Side-chain variants of a minibinder against the flagellar protein FlgN

The starting design is a 65-residue minibinder with three helices, and the model finds no reliable way to seat it on its target, the flagellar protein FlgN from a Gammaproteobacteria bacterium. All structures and effects described here come from computation, and none from experiment.

Target sequence: MAIAELSLILQDITEHLTQLVRTLESEHLALVDNDLDAIIQAASDKNRSFELLEDLEKERHALLLAAGLDFDRNGIMAYLQRGTPRTRSETATLWQQIETLTHRCRKQNQINGIMLEKNRRRTEKALAILKGQTPQTATYTASGETCHTQPRHSLAKA

Starting binder sequence: VAEEFKKLFKPLKAETEDDEDAPEEERFRNNSLSGVLLNIKMMLELIKLILMFVKELKKKKGGNN

Predicted starting complex, target first:
Amino acid sequence: MAIAELSLILQDITEHLTQLVRTLESEHLALVDNDLDAIIQAASDKNRSFELLEDLEKERHALLLAAGLDFDRNGIMAYLQRGTPRTRSETATLWQQIETLTHRCRKQNQINGIMLEKNRRRTEKALAILKGQTPQTATYTASGETCHTQPRHSLAKA
Amino acid sequence: VAEEFKKLFKPLKAETEDDEDAPEEERFRNNSLSGVLLNIKMMLELIKLILMFVKELKKKKGGNN
Repeated sequence: MAIAELSLILQDITEHLTQLVRTLESEHLALVDNDLDAIIQAASDKNRSFELLEDLEKERHALLLAAGLDFDRNGIMAYLQRGTPRTRSETATLWQQIETLTHRCRKQNQINGIMLEKNRRRTEKALAILKGQTPQTATYTASGETCHTQPRHSLAKA
Repeated sequence: VAEEFKKLFKPLKAETEDDEDAPEEERFRNNSLSGVLLNIKMMLELIKLILMFVKELKKKKGGNN
């Protein structure tokens, strides 16, 4: 009974991790293409997957904590000793899949972070070029009338 | 913003330094589901900040409606 409950939790984690991998891959493409709407959509999908996985992780932790076990692989393997050989094998396979999917999520998130940094740097470079195009104000005609706040830019010198 | 991003980027750049020679215990700690979820949340928060920054830039360029 208790090992079947862990198996259901792990099945749900596997499902949502699989979806999270897909969302992270979509985010990567959005960052490569600089597609702002796709970035926003992927962020929304990630947040949903994060909330679901956070709740499932809390359930998994509560189950293992109630058994007096650690939350890592050792705790999972110890919990599995309570089941039949078949149930043990099925649940161990799910945990191995979770470890694999978790690694894929970590790797893809790291790649996406690199792409996000590149997009940030492009934006900062574009902003610096625009600021460098700001015309030199009034230093050649020092008159009190130059107390103006209207930005008149000459982009022709760009 | 740049200093905050560099702090977040340090853990994210670990992919280029994540080789097979890394200690296995450290790899498993970094690969825990809770740890990965935290890293994903940090990335999500950074994206939110950048989107707010982009919106501010668009308001300044659009200036007077």

Each mutant carries one edit to the best binder so far, called the incumbent, and is compared with it.

The first mutant has phenylalanine in place of Leu12, in the binder's first helix, where the uncertain pose leaves leucine without assignable partners. Predicted affinity rises, and the mutant becomes the incumbent. Phe12 lies against the target's Asn109 and Gly113. Glycine leaves a hollow on a helix surface, and a broad ring may fill it well enough to help settle the binder.

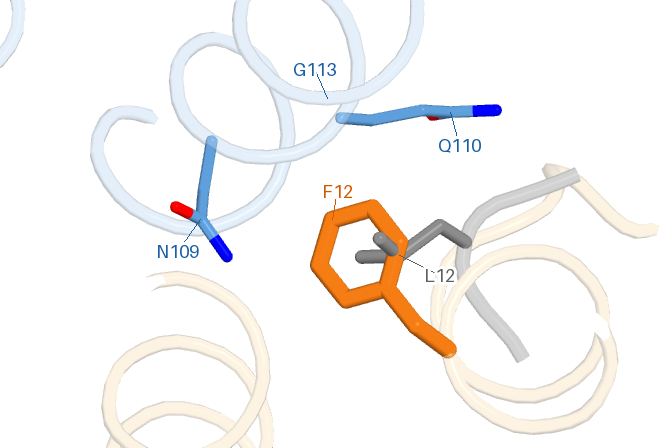
Phenylalanine (orange) in place of Leu12 (gray, with the old binder laid onto the new pose), beside target Asn109, Gln110 and Gly113 (blue). These views use one predicted model apiece and draw its polar contacts as dashes; a bond that most other predictions lack is treated as absent in the text.

In the third helix, tyrosine goes in place of Ile50, which rests on the target's Leu116 and Arg120. This mutant scores above the incumbent and replaces it. Tyr50 keeps both partners, reaches target Asn119 and forms a hydrogen bond to target Asn34. Elsewhere, the binder's Phe53 meets Arg120, and the backbone of its Glu15 bonds to target Arg106. The ring probably covers more of this surface than a compact, branched side chain can.

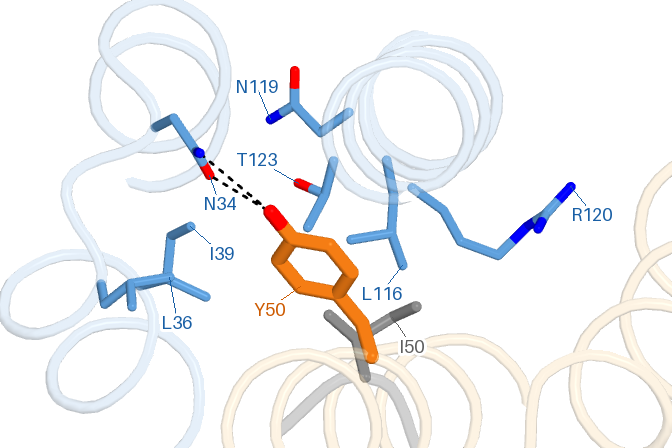
Tyrosine in place of Ile50, with target Asn34, Leu116, Asn119 and Arg120.

The next edit puts aspartate in place of Asn30, a second-helix residue that only grazes the target's Arg106. Computed binding hardly moves, and the incumbent stays. Despite its complementary charge, Asp30 finds no lasting partner. A salt bridge forms between binder Lys6 and target Glu124 while another, between binder Asp19 and Arg106, disappears, so the two changes may cancel.

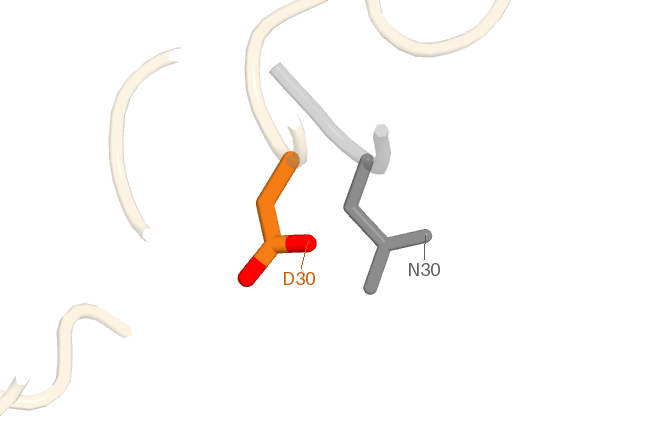
Aspartate in place of Asn30, with no target residue near enough to be drawn.

Glutamine in place of Met43 alters a third-helix residue that lies across the target's Asn109, Asn112, Gly113 and Leu116. The mutant scores about level with the incumbent, and methionine is retained. Gln43 still touches Gly113 and hydrogen-bonds to both the backbone and the side chain of Asn109. The binder's Phe5 and Phe9 lose some packing, while its Leu51 and Lys58 gain some. The new contacts appear to make up for the lost ones and no more.

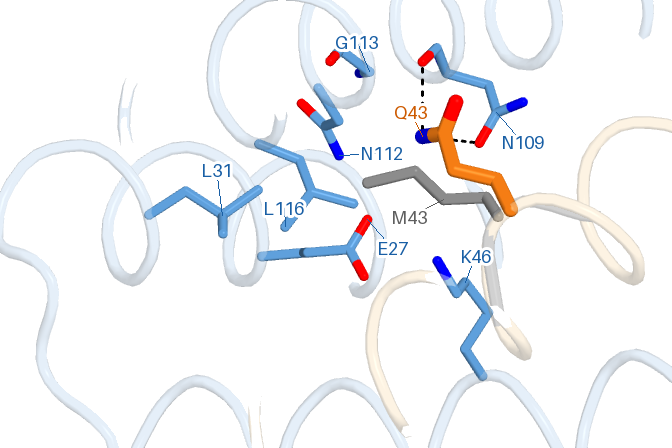
Glutamine in place of Met43, with target Asn109, Asn112, Gly113 and Leu116.

Near the start of the third helix, tyrosine is tried in place of Leu33, which nestles against the target's Ile13, Leu17 and Glu57. Predicted affinity falls, and the edit is dropped. Tyr33 keeps those neighbours and adds target Leu53, with a hydrogen bond to its backbone, but the binder's Phe12 and Ile40 both lose touch with target Asn109. The larger residue seems to fit only by disturbing the interface elsewhere.

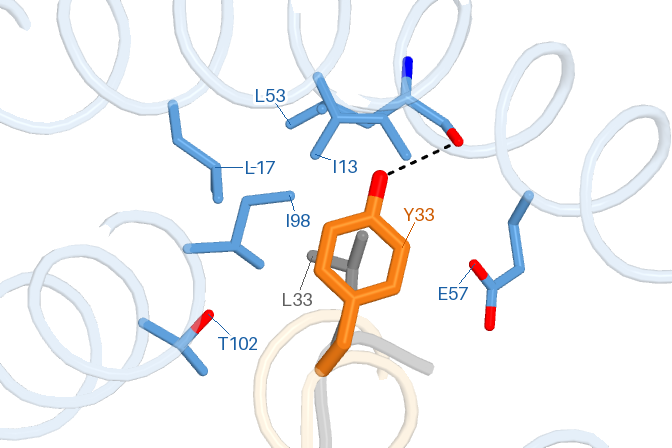
Tyrosine in place of Leu33, with target Ile13, Leu17, Leu53 and Glu57.

Phenylalanine in place of Tyr50 removes the hydroxyl that bonds to the target's Asn34, leaving the ring that covers Leu116, Asn119 and Arg120. By the model, the mutant is about as likely to bind, and tyrosine stays. The new ring keeps the same packing without the hydrogen bond, and the salt bridge from binder Lys6 to target Glu124 appears again. This suggests that tyrosine's advantage over isoleucine comes mainly from its ring.

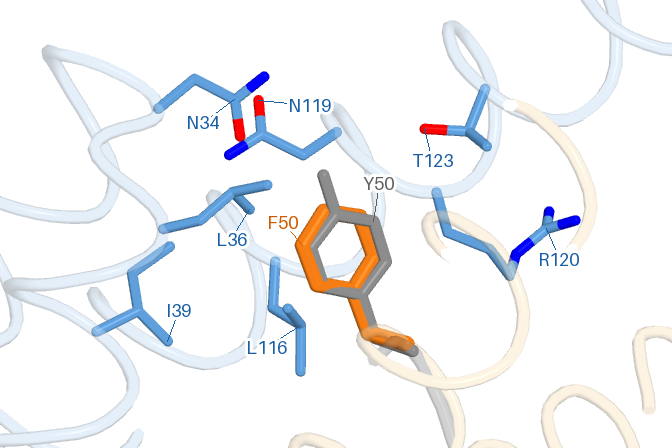
Phenylalanine in place of Tyr50, with target Asn34, Leu116, Asn119 and Arg120.

Back in the second helix, arginine goes in place of Asn30, with its glancing contact to the target's Arg106. Computed binding goes up, and the edit is carried forward. The backbones of binder Arg30 and Glu17 now hydrogen-bond to Arg106, and binder Asp18 takes over the salt bridge from Asp19. Since two arginine side chains would tend to repel, the benefit plausibly comes from a rearrangement of the nearby loop. Binder Lys6 also pairs with target Glu124, although it does so in mutants that bring no gain as well.

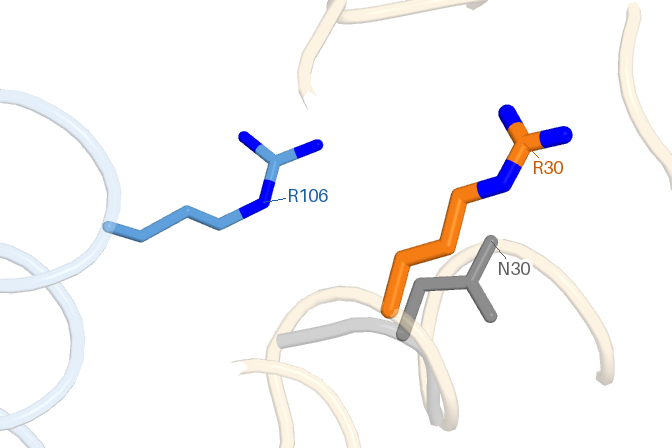
Arginine in place of Asn30, with target Arg106.

One position along, threonine stands in place of Asn31, which both leans on the target's Arg106 and hydrogen-bonds to it. Predicted affinity is essentially unchanged, so the incumbent holds. Thr31 keeps the contact but loses the bond, and binder Ile40 parts from target Phe50. The bond may be dispensable because several other binder groups already hold Arg106.

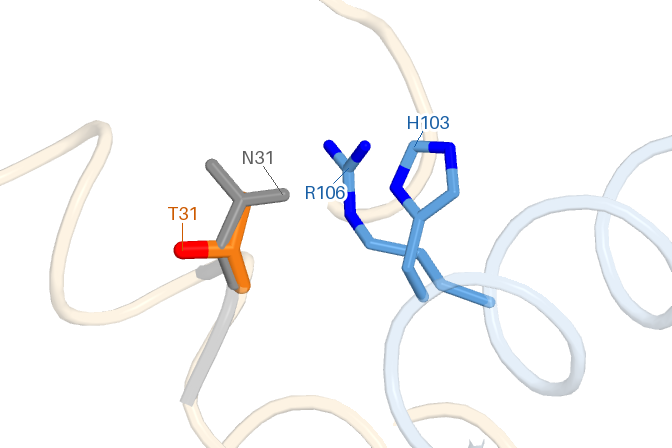
Threonine in place of Asn31, with target His103 and Arg106.

Another mutant has arginine in place of Leu33, the residue seated among the target's Ile13, Leu17 and Glu57. It scores far below the incumbent and is set aside. The model can no longer place the binder with any certainty, so no new contacts can be described. A long, charged side chain is probably costly to bury beside isoleucine and leucine. Together with the tyrosine result, this points to a site suited to a nonpolar residue of moderate size.

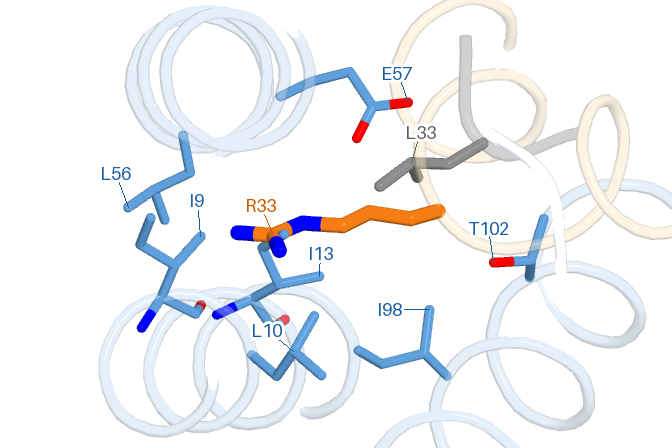
Arginine in place of Leu33, laid onto the incumbent's pose, with target Ile9, Leu10, Ile13 and Glu57.

Further along the third helix, methionine goes in place of Phe53, which touches the target's Arg120 and Thr123. The model rates this mutant more likely to bind, making it the new incumbent. Met53 keeps both contacts and extends to target Glu124. The binder's Ala2 also meets Glu124, and its Glu56 forms a salt bridge with target Lys131. A flexible side chain may let the helices settle more closely than the rigid ring does, even though binder Glu3 is brought near the like charge of Glu124.

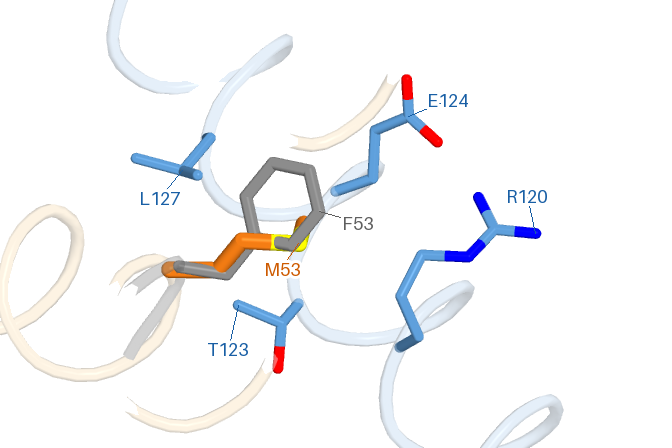
Methionine in place of Phe53, with target Arg120, Thr123, Glu124 and Leu127.

In the first helix, arginine is tried in place of Phe5, whose ring spans the target's Leu116, Glu117 and Arg120. Computed binding goes down, and phenylalanine is kept. Arg5 touches only Arg120, setting two positive charges side by side, and binder Ala2 loses its contact with target Glu124. Lost packing and charge repulsion are the likely causes, though this mutant cannot separate them.

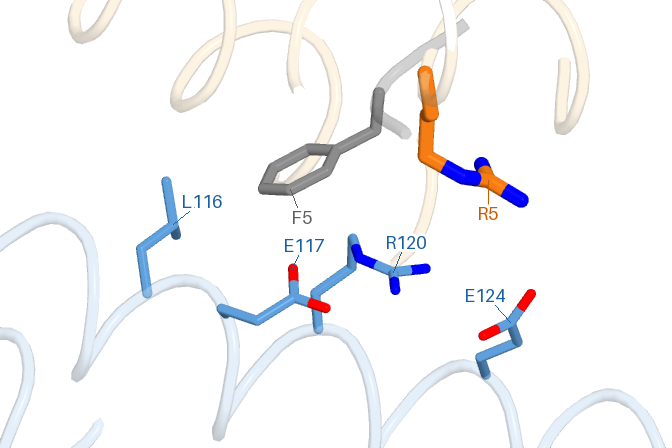
Arginine in place of Phe5, with target Leu116, Glu117, Arg120 and Glu124.

Lysine in place of Leu57 changes a residue late in the third helix that sits against the target's Thr123, Ala126 and Leu127. There is little difference in predicted affinity, and the edit is not adopted. Lys57 has the same partners, presumably because its hydrocarbon stem can substitute for leucine while its charge stays in water.

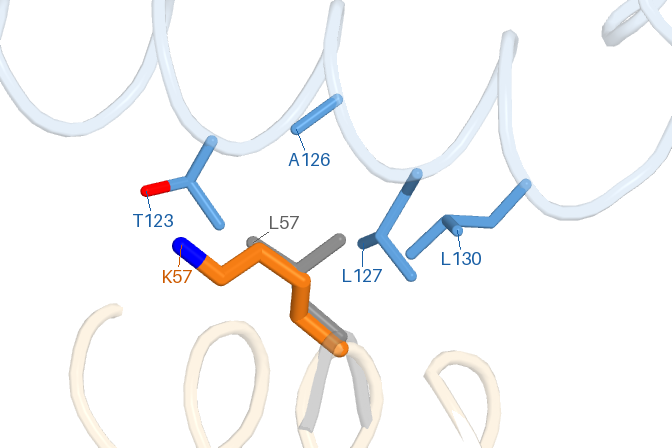
Lysine in place of Leu57, with target Thr123, Ala126, Leu127 and Leu130.

A turn further on, methionine goes in place of Lys60, which lies along the target's Leu130 and Lys131. The two designs score much alike, leaving the incumbent in place. Met60 keeps both contacts, while the backbone of binder Thr16 gains a bond to target Gln110 and binder Asn31 loses its packing against target Arg106. A long side chain seems to serve here with or without a charge.

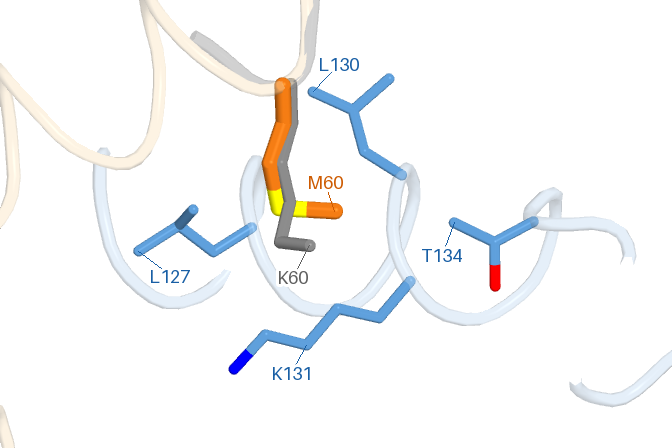
Methionine in place of Lys60, with target Leu127, Leu130 and Lys131.

The neighbouring edit puts valine in place of Lys61, whose only partner is the target's Leu130. Computed binding holds roughly steady, and lysine remains. The shorter Val61 just brushes Leu130, which suggests that this contact at the end of the helix contributes little.

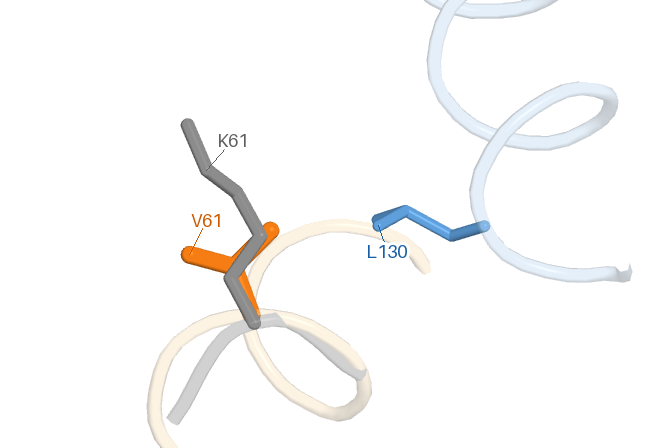
Valine in place of Lys61, with target Leu130.

In the middle of the third helix, threonine is tried in place of Ile47, which contacts the target's Ile39 and Leu116. By the model, binding is about as likely as before, and isoleucine is retained. Thr47 makes only faint contact with those residues and with target Glu27 and Ala43, and binder Asn31 lets go of target Arg106. The contacts do not explain why these losses are tolerated.

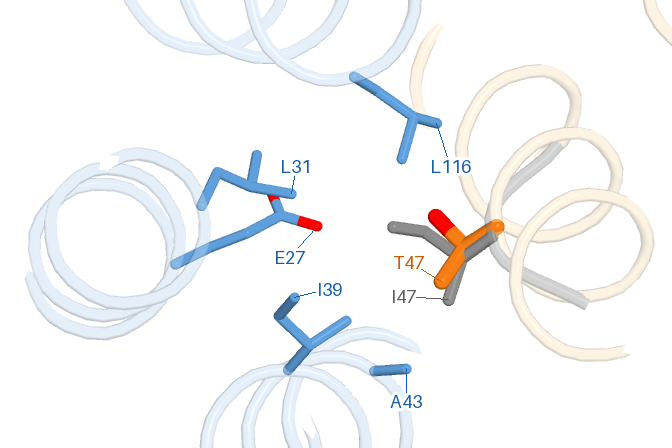
Threonine in place of Ile47, with target Glu27, Ile39, Ala43 and Leu116.

Serine in place of Asn39 shortens a third-helix residue whose backbone hydrogen-bonds to the target's Asn109. Predicted affinity rises, and the mutant takes over as incumbent. Ser39 preserves the backbone bond and adds one from its hydroxyl to the same asparagine, although binder Met43 no longer touches Asn109. The smaller side chain probably positions its polar group better where the two helices run close together.

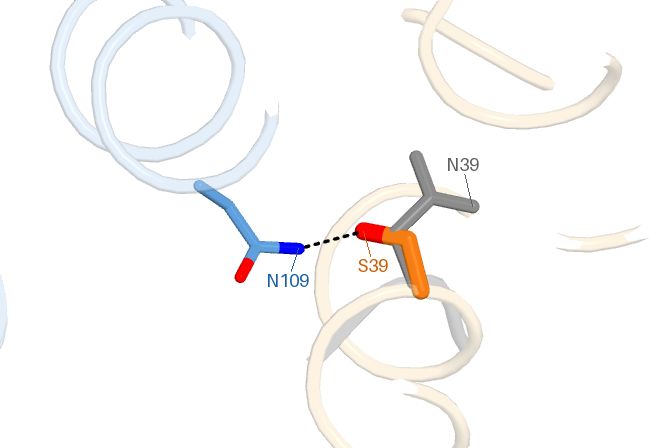
Serine in place of Asn39, with target Asn109.

This last incumbent is the best design of the series. It carries Phe12, Arg30, Ser39, Tyr50 and Met53, scores far above the starting design and has a confidently predicted interface.

Final binder sequence: VAEEFKKLFKPFKAETEDDEDAPEEERFRRNSLSGVLLSIKMMLELIKLYLMMVKELKKKKGGNN

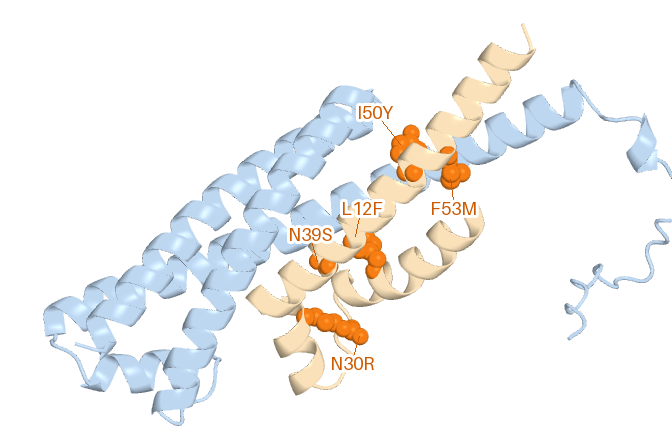
The whole final complex, with the target in pale blue, the binder in pale orange and the side chains that differ from the start as orange spheres.

Against FlgN, the predictions favor a binder that lays its long third helix along the target's helices, with the first helix packed alongside. They favor aromatic rings at binder position 12, over target Asn109 and Gly113, and at positions 5 and 50, around target Leu116 and Arg120, with the hydroxyl at 50 optional. Position 33 does best with leucine against target Ile13 and Leu17, position 53 with flexible methionine, and position 39 with a small serine that can bond to target Asn109. Arginine is preferred at 30, where it accompanies backbone bonds and a loop salt bridge to target Arg106.

Binder positions 31, 43, 47, 57, 60 and 61 each tolerate the one alternative tried, without predicted gain. What the predictions disfavor is a bulky ring or, above all, arginine at the nonpolar site of position 33, and a positive charge in place of the ring at position 5, next to the target's Arg120.